The target is a divergent AAA domain-containing protein from Bacteroidota, possibly just one domain of it. The site spans strand residues including N19, F21, Y73, I75, H82 and R105, the loop from I24 to P30, and the helix residue F12.

Target sequence: MEDVVAKTIAGFMNTRGGNLFIGIDDEGKPLGLVENYRCLKKPGRDGFEQYIMQLISTKLGTNYCSLVDVSFYQIEGLDVCHLEIKHAHSPVYLHQDDRSHFYIRTGNGTRELDIPEALNYIEENLNGR

Starting nanobody, numbered sequentially along the chain: QVQLQESGGGLVQAGGSLRLSCAASGSSSSVGNGGWYRQAPGKEREFVAAIFRSGITAYADSVKGRFTISRDNAKNTVYLQMNSLKPEDTAVYYCAVSNNNIFDFEYWGQGTQVTVSS

The two are predicted to dock like this:
Amino acid sequence: MEDVVAKTIAGFMNTRGGNLFIGIDDEGKPLGLVENYRCLKKPGRDGFEQYIMQLISTKLGTNYCSLVDVSFYQIEGLDVCHLEIKHAHSPVYLHQDDRSHFYIRTGNGTRELDIPEALNYIEENLNGR
Amino acid sequence: QVQLQESGGGLVQAGGSLRLSCAASGSSSSVGNGGWYRQAPGKEREFVAAIFRSGITAYADSVKGRFTISRDNAKNTVYLQMNSLKPEDTAVYYCAVSNNNIFDFEYWGQGTQVTVSS
């Protein structure tokens, strides 16, 4: 849940950016955010945005919060969150369990690269060329 | 690979209408989620509208009530009906498609210019 969102954000930042809709299932059916709101210290859209920004800060780093723009839409009376994610100019690592992980987007999925793969990818794609 | 071709752009007077089309072709046989984004000169690309696999739609506040996104699955095409056009709508319009709830920039069209004169 949190891991999938964080991995996806990191992958977009390491590739070309992208868009993520939260509150819609894999088949495109709106689920809404009511259950997500109930788990928040501050319920509602503002609390959810704060949750997303805290996730970025904790898992990726505070300096990456500016690369994500959060918007909300109501679909069939249900809230859906839209994250617009910009490409980063340096490698973005996901920090979890005292380890750093490197993710990229390939097709419609997020893939973790091992150390040799990540170093090669960074040199070829994030070396200012 | 999916190939996207936008069409229907052009020059129109303020208050006019245009209908954009985005035809998808390639290894994917159908459009799941579709969307439209736009980029004005010197500005970053912004979200305009989305239609999800379920048929549910979402719109940016700046276009809500004036634009309508739709899809024809038989033609594998996404449409954007733009009414009551304003000069602020002037931009290159890009379509995007995906088979999930994430729009990846890898499946973008080349864009179609929309120019709204005052």
């Amino acid at each position: 849940m949190e891991d999938v969102v964080a991995k996806t954000i990191a992958g977009f930042m390491n590739t070309r950016g992208g868009n993520l809709f939260i509150g819609i299932d894999d088949e495109g059916k709106p689920l809404g955010l009511v259950e997500n709101y109930r788990c928040l210290k501050k319920p509602g859209r503002d609390g959810f945005e704060q949750y997303i920004m805290q996730l970025i800060s904790t898992k990726l780093g505070t300096n990456y919060c500016s690369l994500v723009d959060v918007s909300f839409y109501q679909i069939e009376g249900l809230d859906v969150c839209h994250l617009e994610i910009k490409h980063a100019h340096s490698p973005v690592y996901l920090h979890q369990d005292d380890r750093s992980h490197f993710y990229i987007r390939t097709g419609n999925g997020t893939r973790e690269l091992d150390i040799p793969e990540a170093l090669n990818y960074i040199e070829e794609n994030l070396n200012g060329r | 690979q999916v190939q996207l071709q936008e069409s229907g752009g052009g020059l129109v007077q303020a208050g006019g209408s245009l209908r954009l089309s985005c035809a998808a072709s390639g290894s994917s046989s159908s459009v799941g989620n579709g969307g439209w984004y736009r980029q004005a000169p010197g500005k970053e690309r912004e979200f305009v509208a989305a239609i999800f696999r379920s048929g549910i739609t979402a719109y940016a506040d700046s276009v809500k009530g004036r634009f309508t996104i739709s899809r024809d699955n038989a033609k594998n095409t996404v449409y954007l009906q733009m009414n009551s056009l304003k000069p602020e709508d002037t931009a290159v319009y890009y379509c995007a498609v995906s088979n999930n709830n994430i729009f990846d920039f890898e499946y973008w069209g080349q864009g179609t210019q929309v120019t709204v004169s005052s």

All structures and binding effects here are computed, and none is measured. Each variant is made from the running best and compared with it, and every edit is in the binder.

It seems from the prediction that the F105L variant binds the target about as strongly as the running best. In CDR3, F105 lies against target R16, G17 and G18, while leucine only grazes G18 and N19. The ring's contacts appear to add little, and the starting design stays.

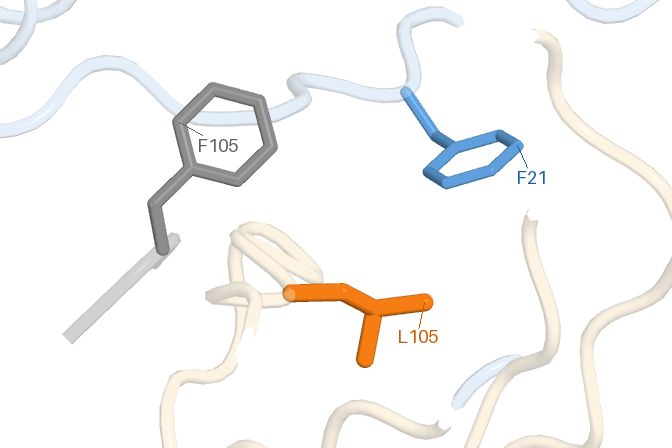
F105L near target F21, with the old binder laid onto the new pose, the old side chain gray, the new one orange and target residues blue. Throughout, dashed lines are the polar contacts of just the one model drawn; the text counts only contacts that most of the models share.

The I56R/F103I/D104L variant's predicted grip on the target is looser than before. I56 in CDR2 rests on target P30, I75 and E76. In CDR3, F103 touches target F21 and makes a backbone hydrogen bond with N19, and D104 forms a salt bridge with target R105. Leucine cannot keep that charge pair, but the variant has no reliable pose and no single edit can be blamed.

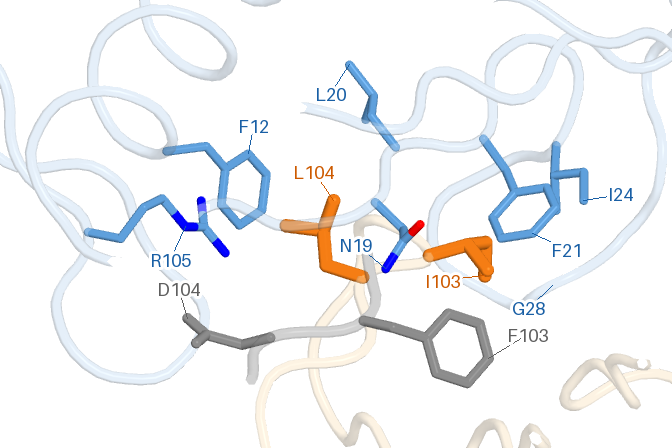
F103I and D104L laid onto the earlier design's pose, near target N19, F21 and R105.

As a result of F52N/S98M, predicted affinity toward the target is lost. F52 in CDR2 covers a largely nonpolar patch of target F21, I24, G28 and I75, whereas S98 in CDR3 has no steady partner. A small polar asparagine probably suits that patch poorly, though the pose is uncertain and the methionine may contribute.

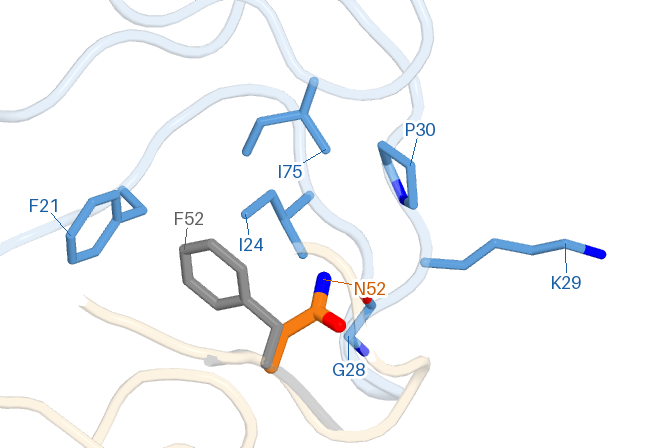
F52N laid onto the earlier design's pose, beside target F21, I24, G28 and I75.

Note on I56V/I102A/F105P: predicted binding goes down. Valine shortens the side chain facing target P30, I75 and E76, and alanine trims the CDR3 residue touching target F12, L20 and R105. Proline removes the ring at 105 and constrains the backbone. Lost nonpolar surface is a plausible cause, but the model cannot place this variant with confidence.

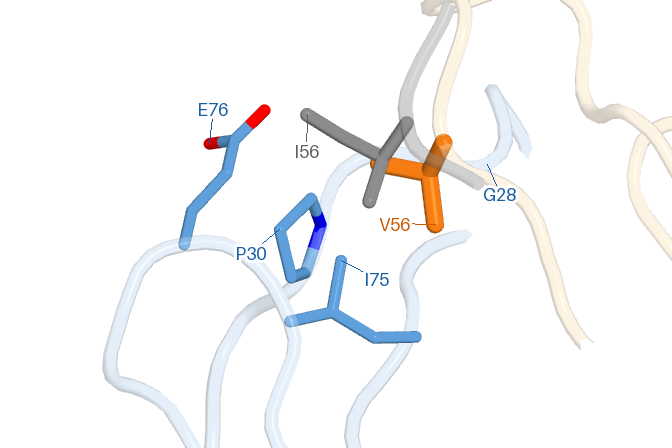
I56V with target G28, P30, I75 and E76.

With T57I installed, the nanobody is expected to prove an inferior binder. T57 in CDR2 only brushes target I75, and the variant yields no dependable pose, so the contacts do not explain the drop.

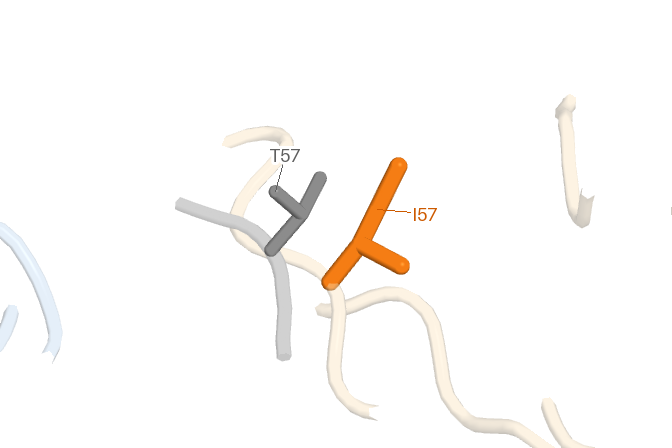
T57I, with no target residue close enough to be drawn.

It seems that the A58L variant binds the target far more strongly than the running best, as modelled. In CDR2, alanine hardly reaches target I75, while leucine settles against F21, Y73 and I75. The longer side chain probably fills space over this hydrophobic strand surface, which binder F47 and F52 also contact. A58L is carried forward.

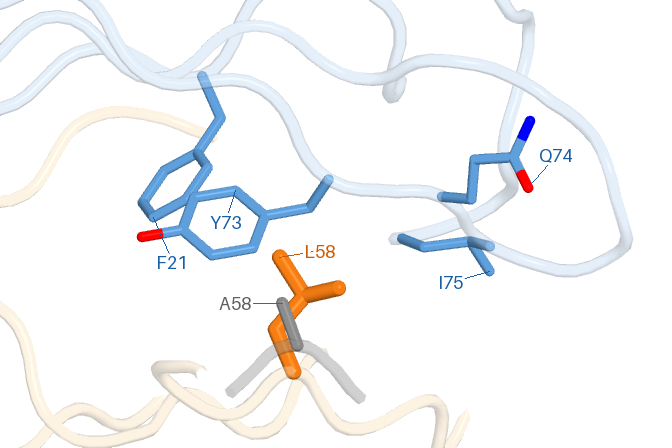
A58L with target F21, Y73, Q74 and I75.

The S54P variant's computed grip on the target is no tighter or looser than before. S54 in CDR2 hydrogen bonds to the backbone of target E27 and G28. Proline has neither a hydroxyl nor a backbone NH to donate, but it lies against both residues. This and small shifts elsewhere may offset the lost bonds. Serine stays.

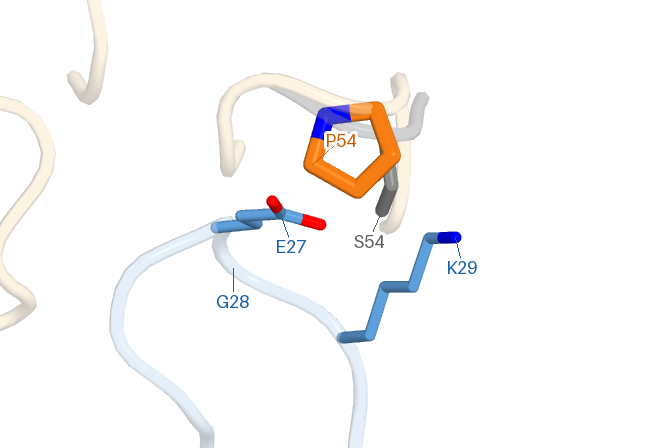
S54P beside target E27, G28 and K29.

As a result of N33R/R53S/I102Y, much predicted affinity toward the target is lost. R33 in CDR1 gains a hydrogen bond to the backbone of target D26, while R53S in CDR2 gives one up. Tyrosine at 102 loses isoleucine's contacts with target F12 and L20 and only skims N108. The ring may fit badly there, but its effect is not isolated.

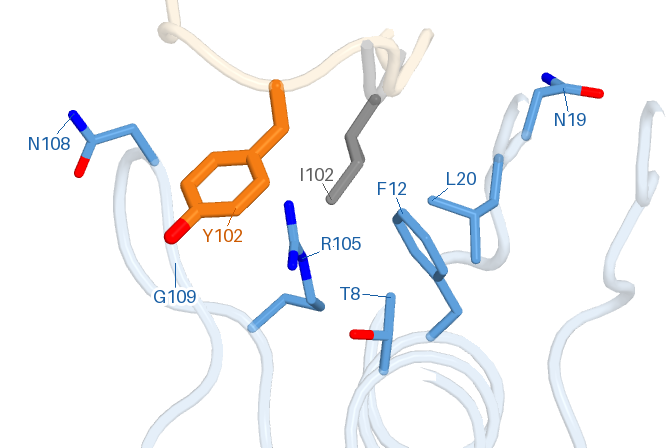
I102Y near target F12, L20, R105 and N108.

Note on S28G/I56M/I102P: predicted binding goes up sharply. Position 28 in CDR1 has no steady contact before or after, and methionine at 56 keeps isoleucine's partners, target P30 and I75. The pose shifts, and P102 leaves target F12 and L20 for I24, D26, E27 and G28. In the framework, R45 gains a salt bridge with target E84, and Y37 meets target H82 while losing its hydrogen bond to N19. Proline may shape CDR3 to fit the target loop, but the credit belongs to the three edits together, and all are carried forward.

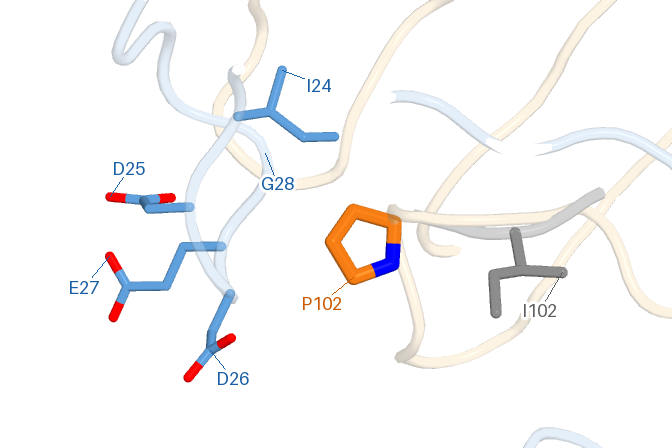
I102P beside target I24 through G28, with the old binder laid onto the new pose.

With T57K installed, the nanobody is predicted to prove an inferior binder. Lysine, like threonine, makes only glancing contact with target I75, and binder Y37 gains a contact with target N19. Neither observation accounts for the decline.

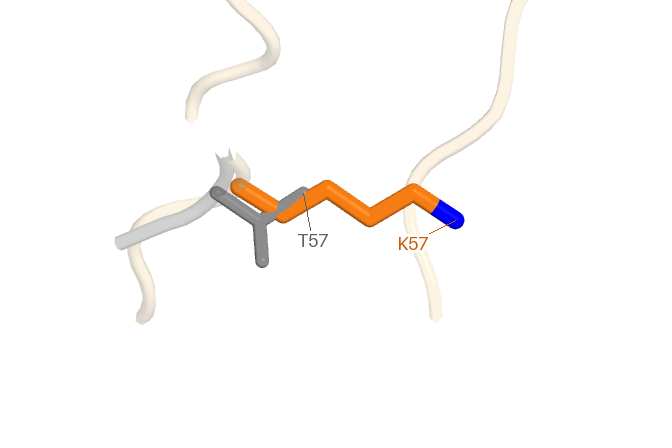
T57K, with no target residue near enough to be shown.

It seems from the model that the M56D/T57I variant binds the target more strongly than the running best. Aspartate keeps the contact with target P30, loses I75 and sits near the like charge of E76, which would normally be unfavorable. I57 remains at the fringe of target I75. Nearby, binder R53 gains contact with target E27, and L58 with target Q74, so CDR2 may be seated a little differently. T57I alone fared worse in the starting design, which suggests that its effect depends on context or that M56D outweighs it. Both edits are carried forward.

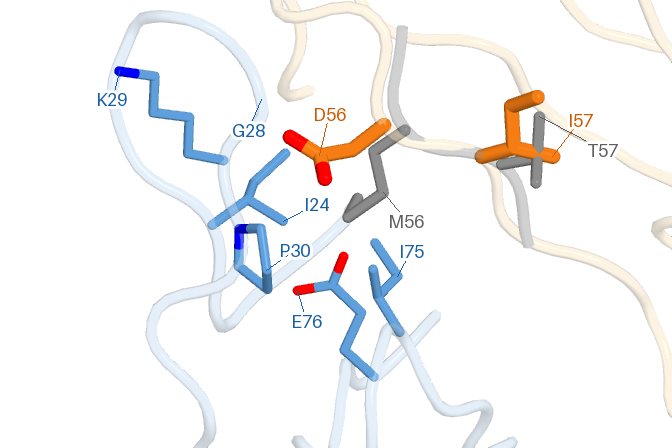
M56D and T57I near target P30, I75 and E76.

The F52T/E106D variant's predicted grip on the target is far looser than before. Threonine is probably too small to cover target F21, I24, G28 and I75 as F52 does. E106D shortens a CDR3 side chain that touches target N108. With no trustworthy pose, the two effects cannot be separated.

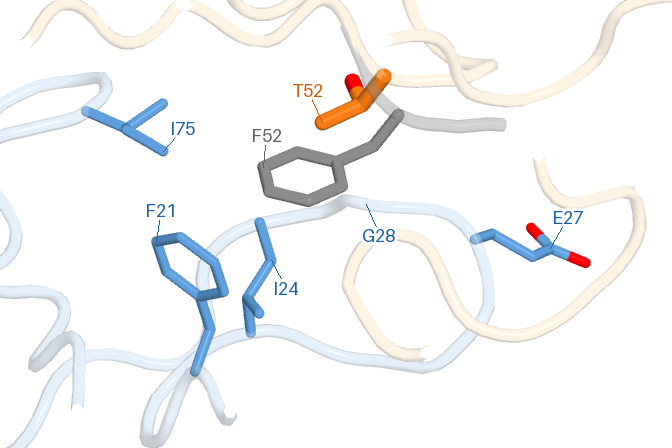
F52T with target F21, I24, G28 and I75.

As a result of F103L/E106D, a large amount of computed affinity toward the target is lost. F103 now lies along target I24, D25 and D26 and makes a backbone hydrogen bond with F21. Leucine retains only the I24 contact, and binder D56, L58 and P102 each lose a contact too. D106 trades target N108 for F12 and a salt bridge with R105. The new charge pair does not rescue the variant, perhaps because the broad ring at 103 matters more, though E106D could itself be harmful.

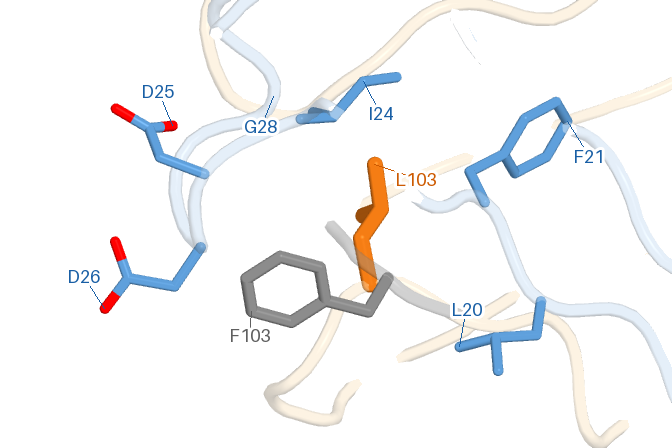
F103L with target F21, I24, D25 and D26.

Note on F52Q/Y59R: predicted binding goes down steeply. Glutamine brings a flexible polar side chain to the nonpolar patch under F52, and arginine replaces a CDR2 tyrosine that only grazes target Y73. The pose is unresolved. Every variant lacking F52 has fared worse, which points to the ring, although each carries a second edit.

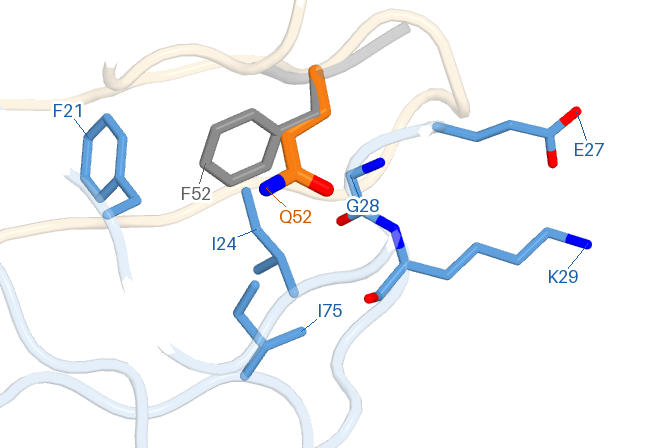
F52Q laid onto the earlier design's pose, near target F21, I24, G28 and I75.

With L58T installed, the nanobody is expected to prove a far inferior binder. L58 contacts target F21, Y73, Q74, I75 and V80, and the threonine variant has no convincing pose. Threonine is shorter and partly polar, so, like the original alanine, it probably leaves this surface poorly filled.

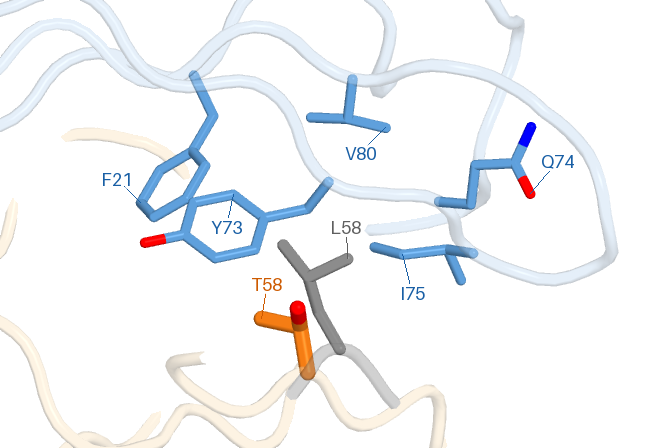
L58T with target F21, Y73, Q74, I75 and V80.

The overall best is the M56D/T57I variant, which differs from the start by S28G/I56D/T57I/A58L/I102P. It is predicted to bind far better than the start, with a confidently modelled interface.

Final sequence: QVQLQESGGGLVQAGGSLRLSCAASGSGSSVGNGGWYRQAPGKEREFVAAIFRSGDILYADSVKGRFTISRDNAKNTVYLQMNSLKPEDTAVYYCAVSNNNPFDFEYWGQGTQVTVSS

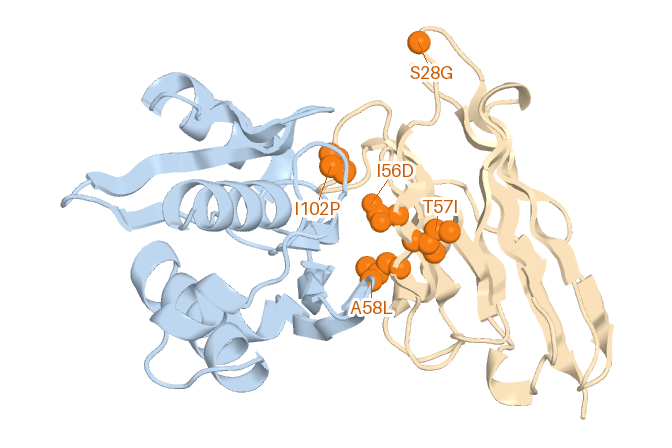
The whole final complex, with the target pale blue, the binder pale orange and the side chains that differ from the start as orange spheres.

The predictions favor a binder that covers the target's hydrophobic surface around F21, Y73 and I75. Leucine at binder position 58 has the clearest support, flanked by the aromatic F47 and F52. Along the target's I24 to G28 loop, the favored design carries P102 and F103, though the evidence for each comes from combined edits. It also keeps salt bridges from binder E44, R45 and D104 to target K86, E84 and R105 respectively, none tested alone.

Proline at 54 and leucine at 105 are each tolerated in the design where they were tried, and positions 56 and 57 are best judged as a pair. The predictions argue against short or polar side chains at 58 and against lysine at 57. Less directly, they argue against replacing the rings at 52 and 103 or shortening E106.